Interviewer: The starting design is a nanobody against the bacterial transcriptional regulatory protein ZraR.

The target sequence: MADNVQVLVLDDEPLVGKRLKSVLVKMRCDVEAFDDPMAALARIDEKEFDIVITDVVMGEVDGIQVLERVRGRNPRAKVIIMSAYAMMAMARKAMERGAYDFIAKPFVPEEMRVIVAKAARDLGFDFS

The starting nanobody: QVQLQESGGGLVQPGGSLRLSCAASGTAVDSASMGWYRQAPGKERELVASISRIGSTLYAESVEGRFTISRDNVKNTLYLQMNSLKPEDTAMYYCRDFSSESWGQGTQVTVSS

Computed backbone of the complex, before any changes:
């Protein structure tokens, strides 16, 4: 049996992570949501994630630092950037550094589900 | 396997316009994030425009308001409309599929009077 997709969500607004977790668990994803970037980085050091969804600006830790940590541990990991419109310069930098896709806030849950489903299929999971 | 072929480059006067095309095979242009990079002589390749799987766009500050990225899902082609071209836009332009991490071979844009 194939295991669920291992997903980390990081956004310093806790409701963003909570909403995404509730949507993604319906897609055969095991989701760990964080609002503290340092806790998320510590967790990334402990466990390989298939997909990481991160805000691009979070105080002292940015999404590029998260991207590099995740991909350094698991080069196959798919990192998806969430960015407010005003922060798209940082999203562009993340894409240059190897992020898989990006999404502008605000977004509806179906838009994230579409991106996650494609990322999972590219990793070889059976998502129809 | 993914293959990307750029076209539409050329020589143009300052203030002119060009439309670059990137014909894709082995992938759908709307199935993942795609983008346009450029590389001027002696400089690093830089992302100038990207379009996400869901259609969101982002642009380098130097081209915002002048360049527009788009795609045609029927022709399976990614576009870059470049208006108000400047000599600083002179570069080799490359198409990128972020899902497969594939590159095209590039098309030259030269802006000179």
């Amino acid at each position: 049996m194939a295991d669920n997709v291992q997903v980390l969500v990081l956004d310093d607004e806790p409701l963003v992570g909570k909403r995404l977790k509730s949507v993604l668990v319906k897609m055969r994803c095991d989701v760990e949501a964080f609002d503290d970037p340092m806790a998320a980085l510590a967790r990334i050091d402990e466990k390989e994630f298939d997909i990481v969804i991160t805000d691009v600006v979070m105080g002292e830790v940015d999404g590029i630092q998260v991207l590099e940590r995740v991909r350094g541990r698991n080069p196959r990991a798919k990192v998806i950037i969430m960015s407010a419109y005003a922060m798209m310069a940082m999203a562009r930098k993340a894409m240059e550094r190897g992020a898989y896709d990006f999404i502008a806030k605000p977004f509806v849950p179906e838009e994230m589900r579409v991106i996650v489903a494609k990322a999972a299929r590219d990793l070889g999971f059976d998502f129809s | 396997q993914v293959q990307l072929q750029e076209s539409g480059g050329g020589l143009v006067q300052p203030g002119g316009s060009l439309r670059l095309s990137c014909a894709a095979s082995g992938t759908a242009v709307d199935s993942a994030s795609m983008g346009w990079y450029r590389q001027a002589p002696g400089k690093e390749r830089e992302l100038v425009a990207s379009i996400s799987r869901i259609g969101s766009t982002l642009y380098a500050e130097s081209v915002e308001g002048r360049f527009t990225i788009s795609r045609d899902n029927v022709k399976n082609t990614l576009y870059l409309q470049m208006n108000s071209l400047k000599p600083e836009d002179t570069a080799m332009y490359y198409c990128r599929d972020f899902s497969s991490e594939s590159w095209g071979q590039g098309t030259q844009v030269t802006v000179s009077s």

How does it sit?

Designer: Every structure and binding effect here is a model prediction, not an experimental finding. Numbering is sequential along each chain, with no antibody scheme.

The nanobody's CDR2 lies against the target strand carrying D101, F102 and I103 and reaches the helix around I115. CDR1 also touches target D101, while framework L47 meets target R92 and E96. In CDR3, F98 rests on target M95, S99 hydrogen-bonds to target K118 and D122, and E101 forms a salt bridge with target R71.

Interviewer: The first round is S56A, in CDR2. Which binds more tightly, the variant or the starting design?

Designer: Neither; they are predicted to be equivalent. Alanine rests on target F102 as serine does, so the hydroxyl seems dispensable. The starting design remains the current lead.

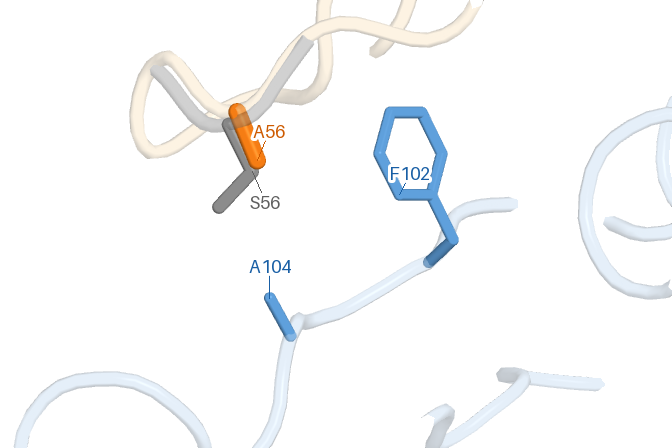
S56A beside target F102 and A104, with the old side chain gray, the new one orange and target residues blue. Throughout, dashed lines are the polar contacts of just the one model drawn; the discussion ignores those that don't recur across predictions.

Interviewer: Tighter or looser binding after S50Y, also in CDR2?

Designer: Far looser, by prediction. Serine only grazes target M95 and F102, whereas tyrosine presses on both and hydrogen-bonds to target D101. But binder S33 loses its contact with D101, and binder S99 its bond to target K118. The ring probably crowds the interface.

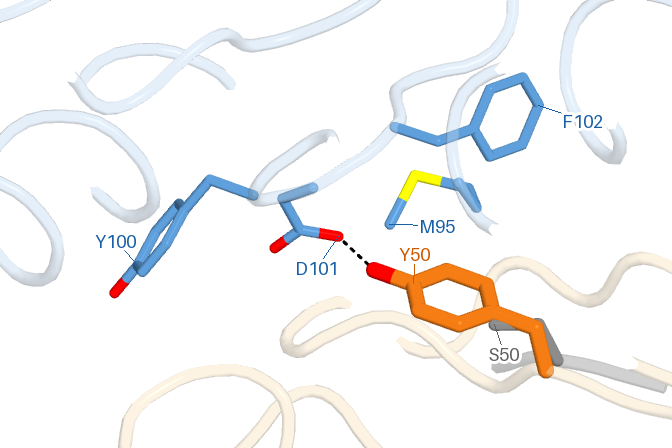
S50Y with target M95, Y100, D101 and F102.

Interviewer: Is S52T, in CDR2, better, worse or the same for binding?

Designer: Much worse, computationally. Serine lies against target F102, but with threonine the nanobody cannot be placed reliably, so there are no new contacts to explain the loss.

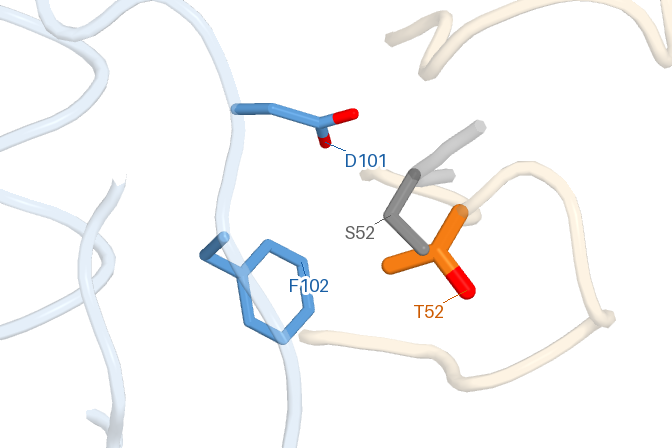
S52T near target D101 and F102.

Interviewer: How does S33R, in CDR1, compare with the current lead in affinity?

Designer: It is predicted to fall far short. Serine sits against target D101, and the arginine variant has no dependable binding position. Arginine's charge would suit an aspartate, so bulk may be the obstacle.

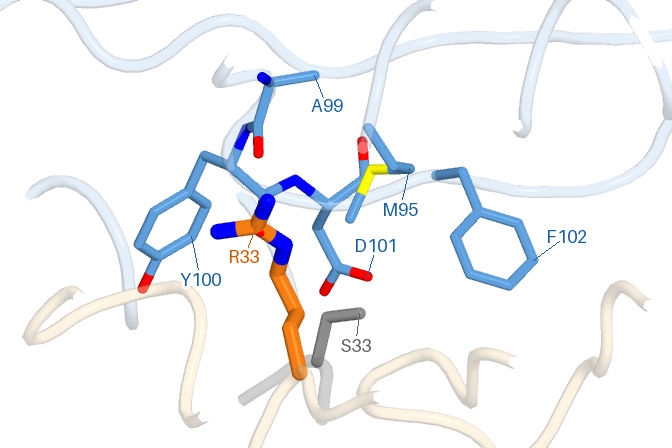
S33R laid onto the earlier design's pose, near target M95, Y100, D101 and F102.

Interviewer: Is F98L, in CDR3, an improvement or a regression?

Designer: A large predicted regression. Phenylalanine leans on target M95, while leucine leaves the complex's arrangement uncertain. Aromatic rings pair well with methionine sulfur, which may be what leucine cannot replace.

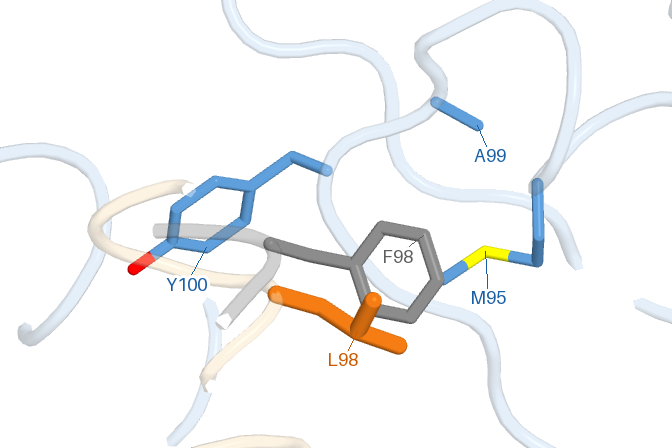
F98L with target M95, A99 and Y100.

Interviewer: Compare S56G with the current lead: which binds more tightly?

Designer: The S56G variant, by prediction, and it becomes the current lead. Glycine gives up most of the contact with target F102, but binder S52 gains hydrogen bonds to target D101 and the F102 backbone, and binder L47 reaches target M95. Since alanine brings no gain, glycine's backbone freedom may be what lets the loop settle.

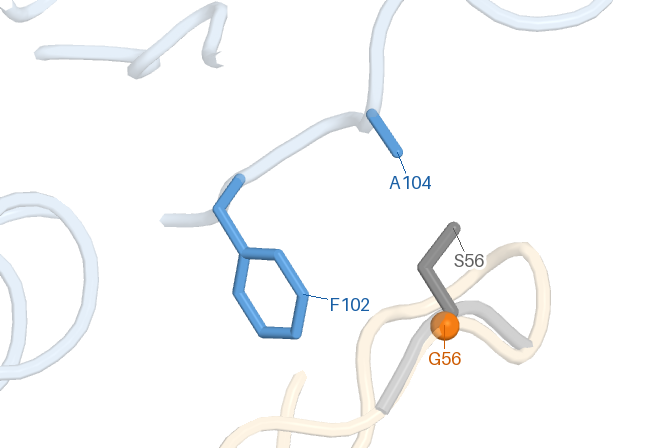
S56G beside target F102 and A104.

Interviewer: Tighter or looser after L58I, in CDR2?

Designer: Neither, really, as modelled. Leucine touches target M88, A91, R92 and F102, and the similarly hydrophobic isoleucine keeps all but A91. Leucine stays.

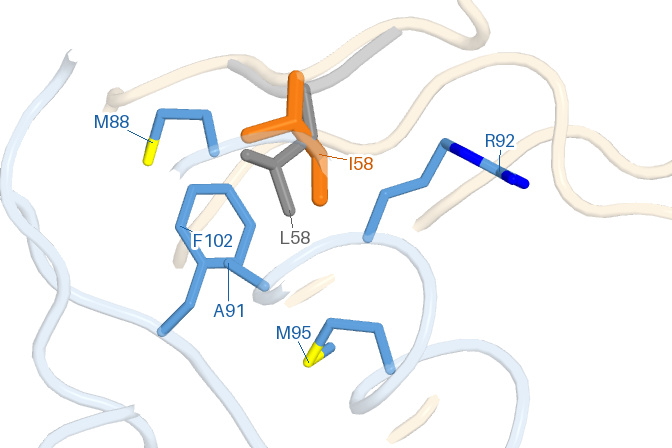
L58I among target M88, A91, R92 and F102.

Interviewer: Is the neighbouring Y59S better, worse or the same?

Designer: About the same in predicted binding. Both residues only brush target R92, suggesting the ring adds little to the interface. The substitution is not kept.

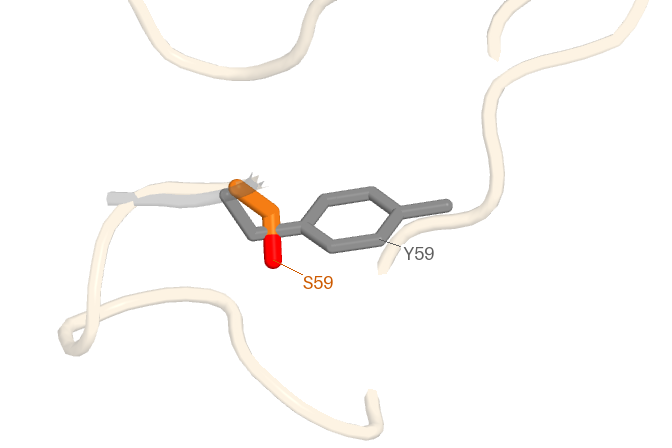
Y59S, with no target residue close enough to be drawn.

Interviewer: How does R53L, in CDR2, compare in affinity?

Designer: It is predicted to outperform the current lead, and is carried forward with S56G. Arginine lies against target V114 and K118, close to the like-charged target R121. Leucine keeps V114, K118 and the backbone hydrogen bond to target D101, and adds target I115. Binder S33 also gains a hydrogen bond to D101. Less repulsion and a better hydrophobic fit probably both help.

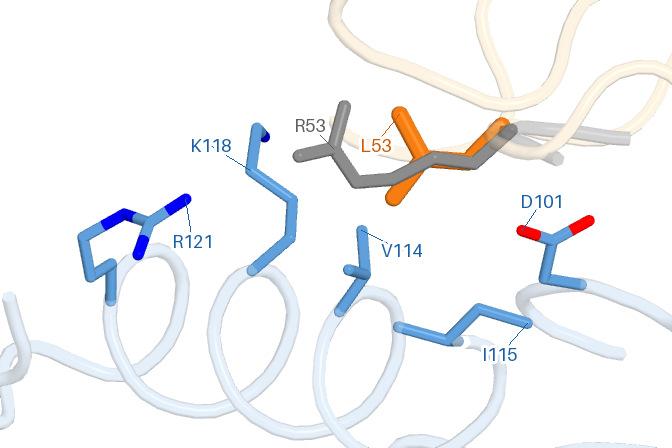
R53L with target D101, V114, I115, K118 and R121.

Interviewer: On this new lead, is L58I an improvement or a regression?

Designer: Neither; it is computed to perform on par. Again isoleucine loses target A91 while holding M88, R92 and F102, and again leucine stays.

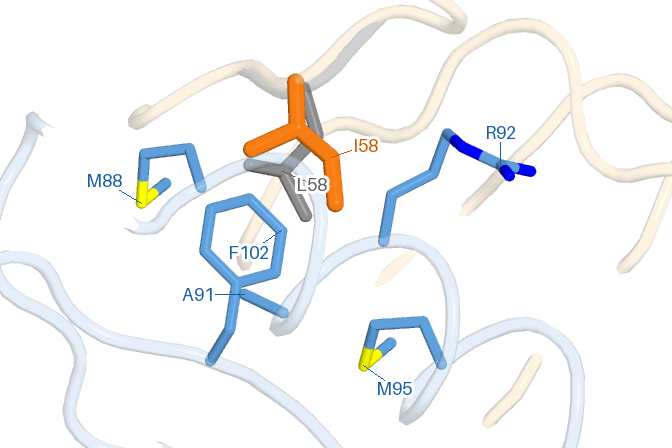
L58I near target M88, A91, R92 and F102.

Interviewer: Which binds more tightly, the CDR2 variant I54R or the current lead?

Designer: The current lead does, in the predictions. Isoleucine nestles against target I103, E111 and I115. Arginine keeps only I115 and makes no salt bridge with E111. Binder S52 also loses its hydrogen bonds, and binder L53 leaves target V114. A long, charged side chain appears ill-suited to this largely hydrophobic patch.

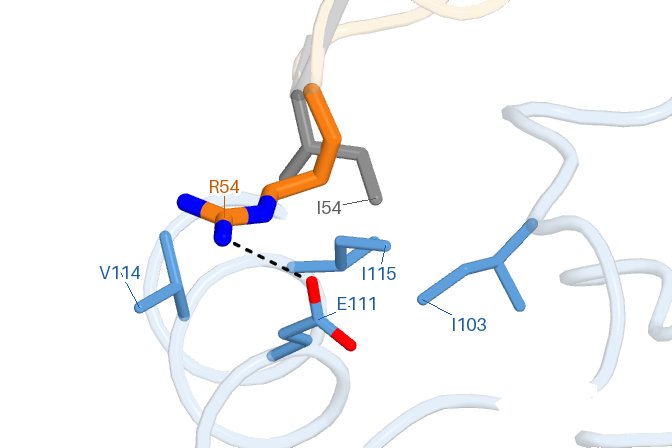
I54R with target I103, E111, V114 and I115.

Interviewer: Tighter or looser after L58V?

Designer: Neither is expected, so the current lead stands. Like isoleucine, valine drops target A91 but retains M88, R92 and F102. A smaller aliphatic side chain seems sufficient.

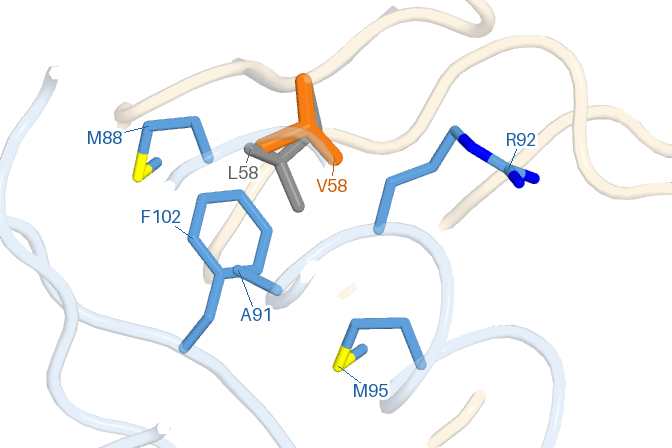
L58V among target M88, A91, R92 and F102.

Interviewer: Is L58F better, worse or the same?

Designer: Far worse, as modelled. Phenylalanine keeps leucine's partners and adds target M95, but in the framework, Y37 loses target E96 and L47 loses M95. With isoleucine and valine tolerated, the ring may be too large, although the contacts hardly account for so steep a drop.

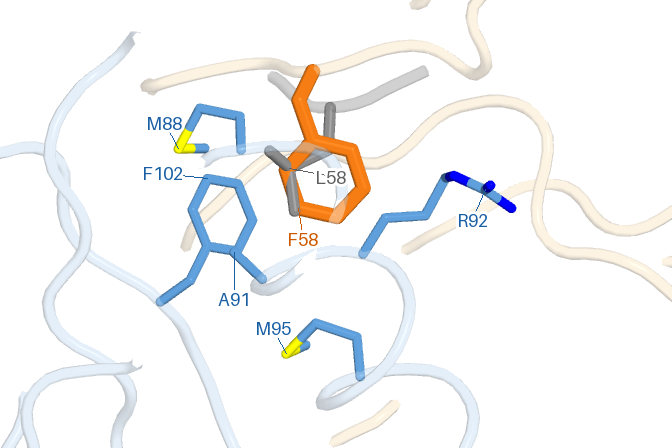
L58F with target M88, A91, R92, M95 and F102.

Interviewer: How does S99V, in CDR3, compare with the current lead?

Designer: Its predicted affinity falls short. Valine trades serine's hydrogen bonds to target K118 and D122 for contact with target Y100, and the same framework contacts with target E96 and M95 disappear. That charged pair probably prefers a hydroxyl to a nonpolar neighbour.

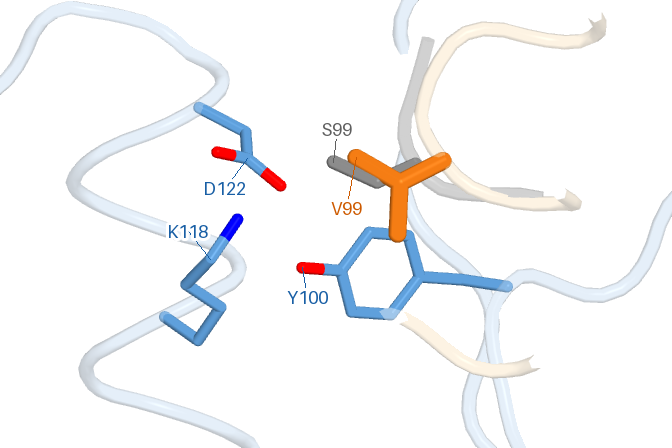
S99V near target Y100, K118 and D122.

Interviewer: With G56 and L53 in the binder, is S52T an improvement or a regression?

Designer: A large regression, by prediction. Serine now hydrogen-bonds to target D101 and the F102 backbone, whereas threonine touches F102 but makes neither bond. Given both rounds with this substitution, the extra methyl probably keeps the hydroxyl from fitting a tight space.

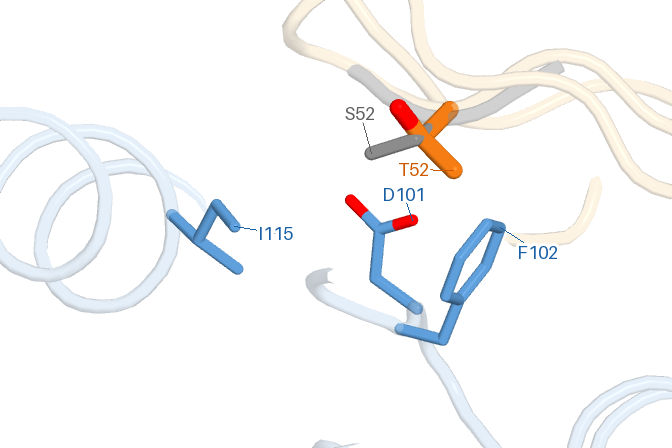
S52T with target D101, F102 and I115.

Interviewer: Compare S33L with the current lead: which binds more tightly?

Designer: The current lead, by a wide predicted margin. Leucine touches target M95, D101 and F102 but cannot make serine's hydrogen bond to D101. Binder S52 loses its own bond to D101, and framework contacts with target E96 and M95 go too. Taken with arginine, this suggests the position needs something small.

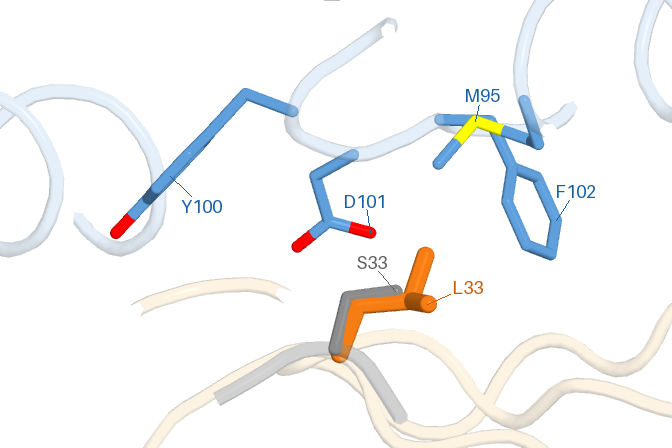
S33L among target M95, Y100, D101 and F102.

Interviewer: Tighter or looser after S99L?

Designer: Looser, in the model. Leucine lies against target Y100 and D122, without serine's hydrogen bonds to K118 and D122. Binder S52 also loses its bonds, and binder L47 leaves target M95. As with valine, nonpolar contact seems a poor exchange for hydrogen bonding.

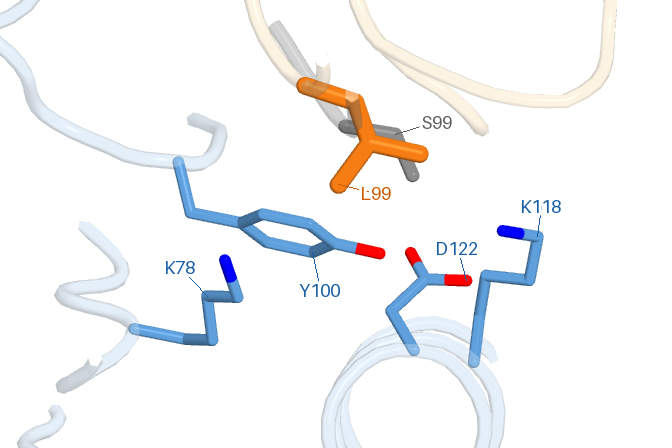
S99L with target K78, Y100, K118 and D122.

Interviewer: Is S31T, in CDR1, better, worse or the same?

Designer: The same, approximately, in predicted binding, so serine stays. Its backbone hydrogen bond to target K118 fades to a glancing contact, while binder S33 gains a bond to the backbone of target Y100 and binder S99 touches that tyrosine. These changes may offset one another.

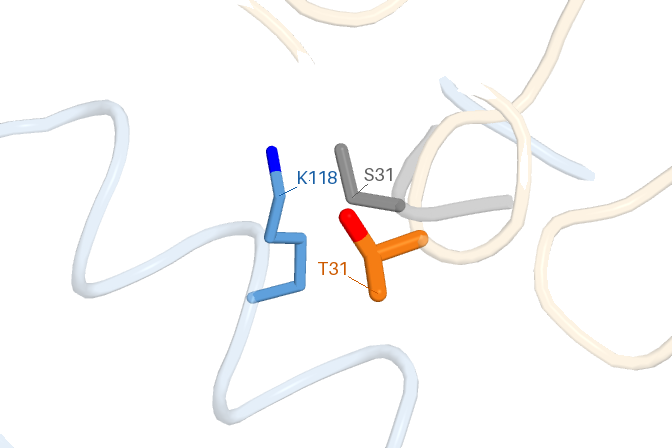
S31T beside target K118.

Interviewer: Which design comes out best overall?

Designer: The one carrying S56G and R53L. It is predicted to bind better than the start, and its interface is modelled with confidence.

Its sequence: QVQLQESGGGLVQPGGSLRLSCAASGTAVDSASMGWYRQAPGKERELVASISLIGGTLYAESVEGRFTISRDNVKNTLYLQMNSLKPEDTAMYYCRDFSSESWGQGTQVTVSS

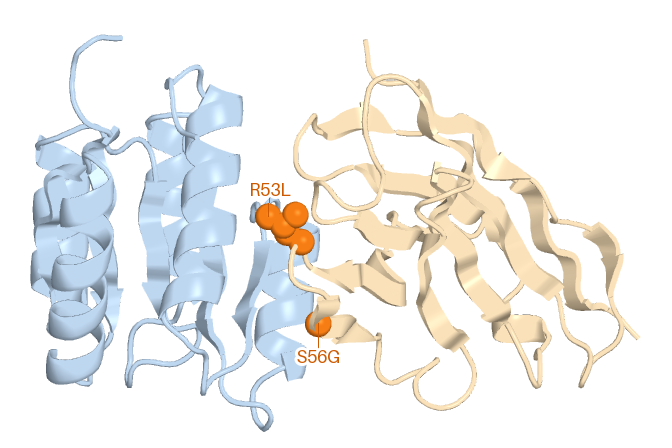
The whole final complex, with the target pale blue, the binder pale orange and the side chains that differ from the start as orange spheres.

Interviewer: What does this target want from a binder?

Designer: The predictions favor small polar residues against the target's D101 and F102, with hydrophobic ones on either side. On the binder, that means serine at 33 and 52, and glycine at 56, apparently to help the loop make its hydrogen bonds. Leucine at 53 and isoleucine at 54 suit the patch around target I115, while 58 accepts leucine, isoleucine or valine. CDR3 fares best with phenylalanine at 98 against target M95 and serine at 99 for target K118 and D122. Binder positions 31 and 59 look more forgiving.

The predictions disfavor larger side chains at binder 33, 50 and 52, arginine at 53 or 54, phenylalanine at 58 and nonpolar residues at 99. They also argue against gaining contact at the expense of existing hydrogen bonds or the framework's hold on target M95 and E96.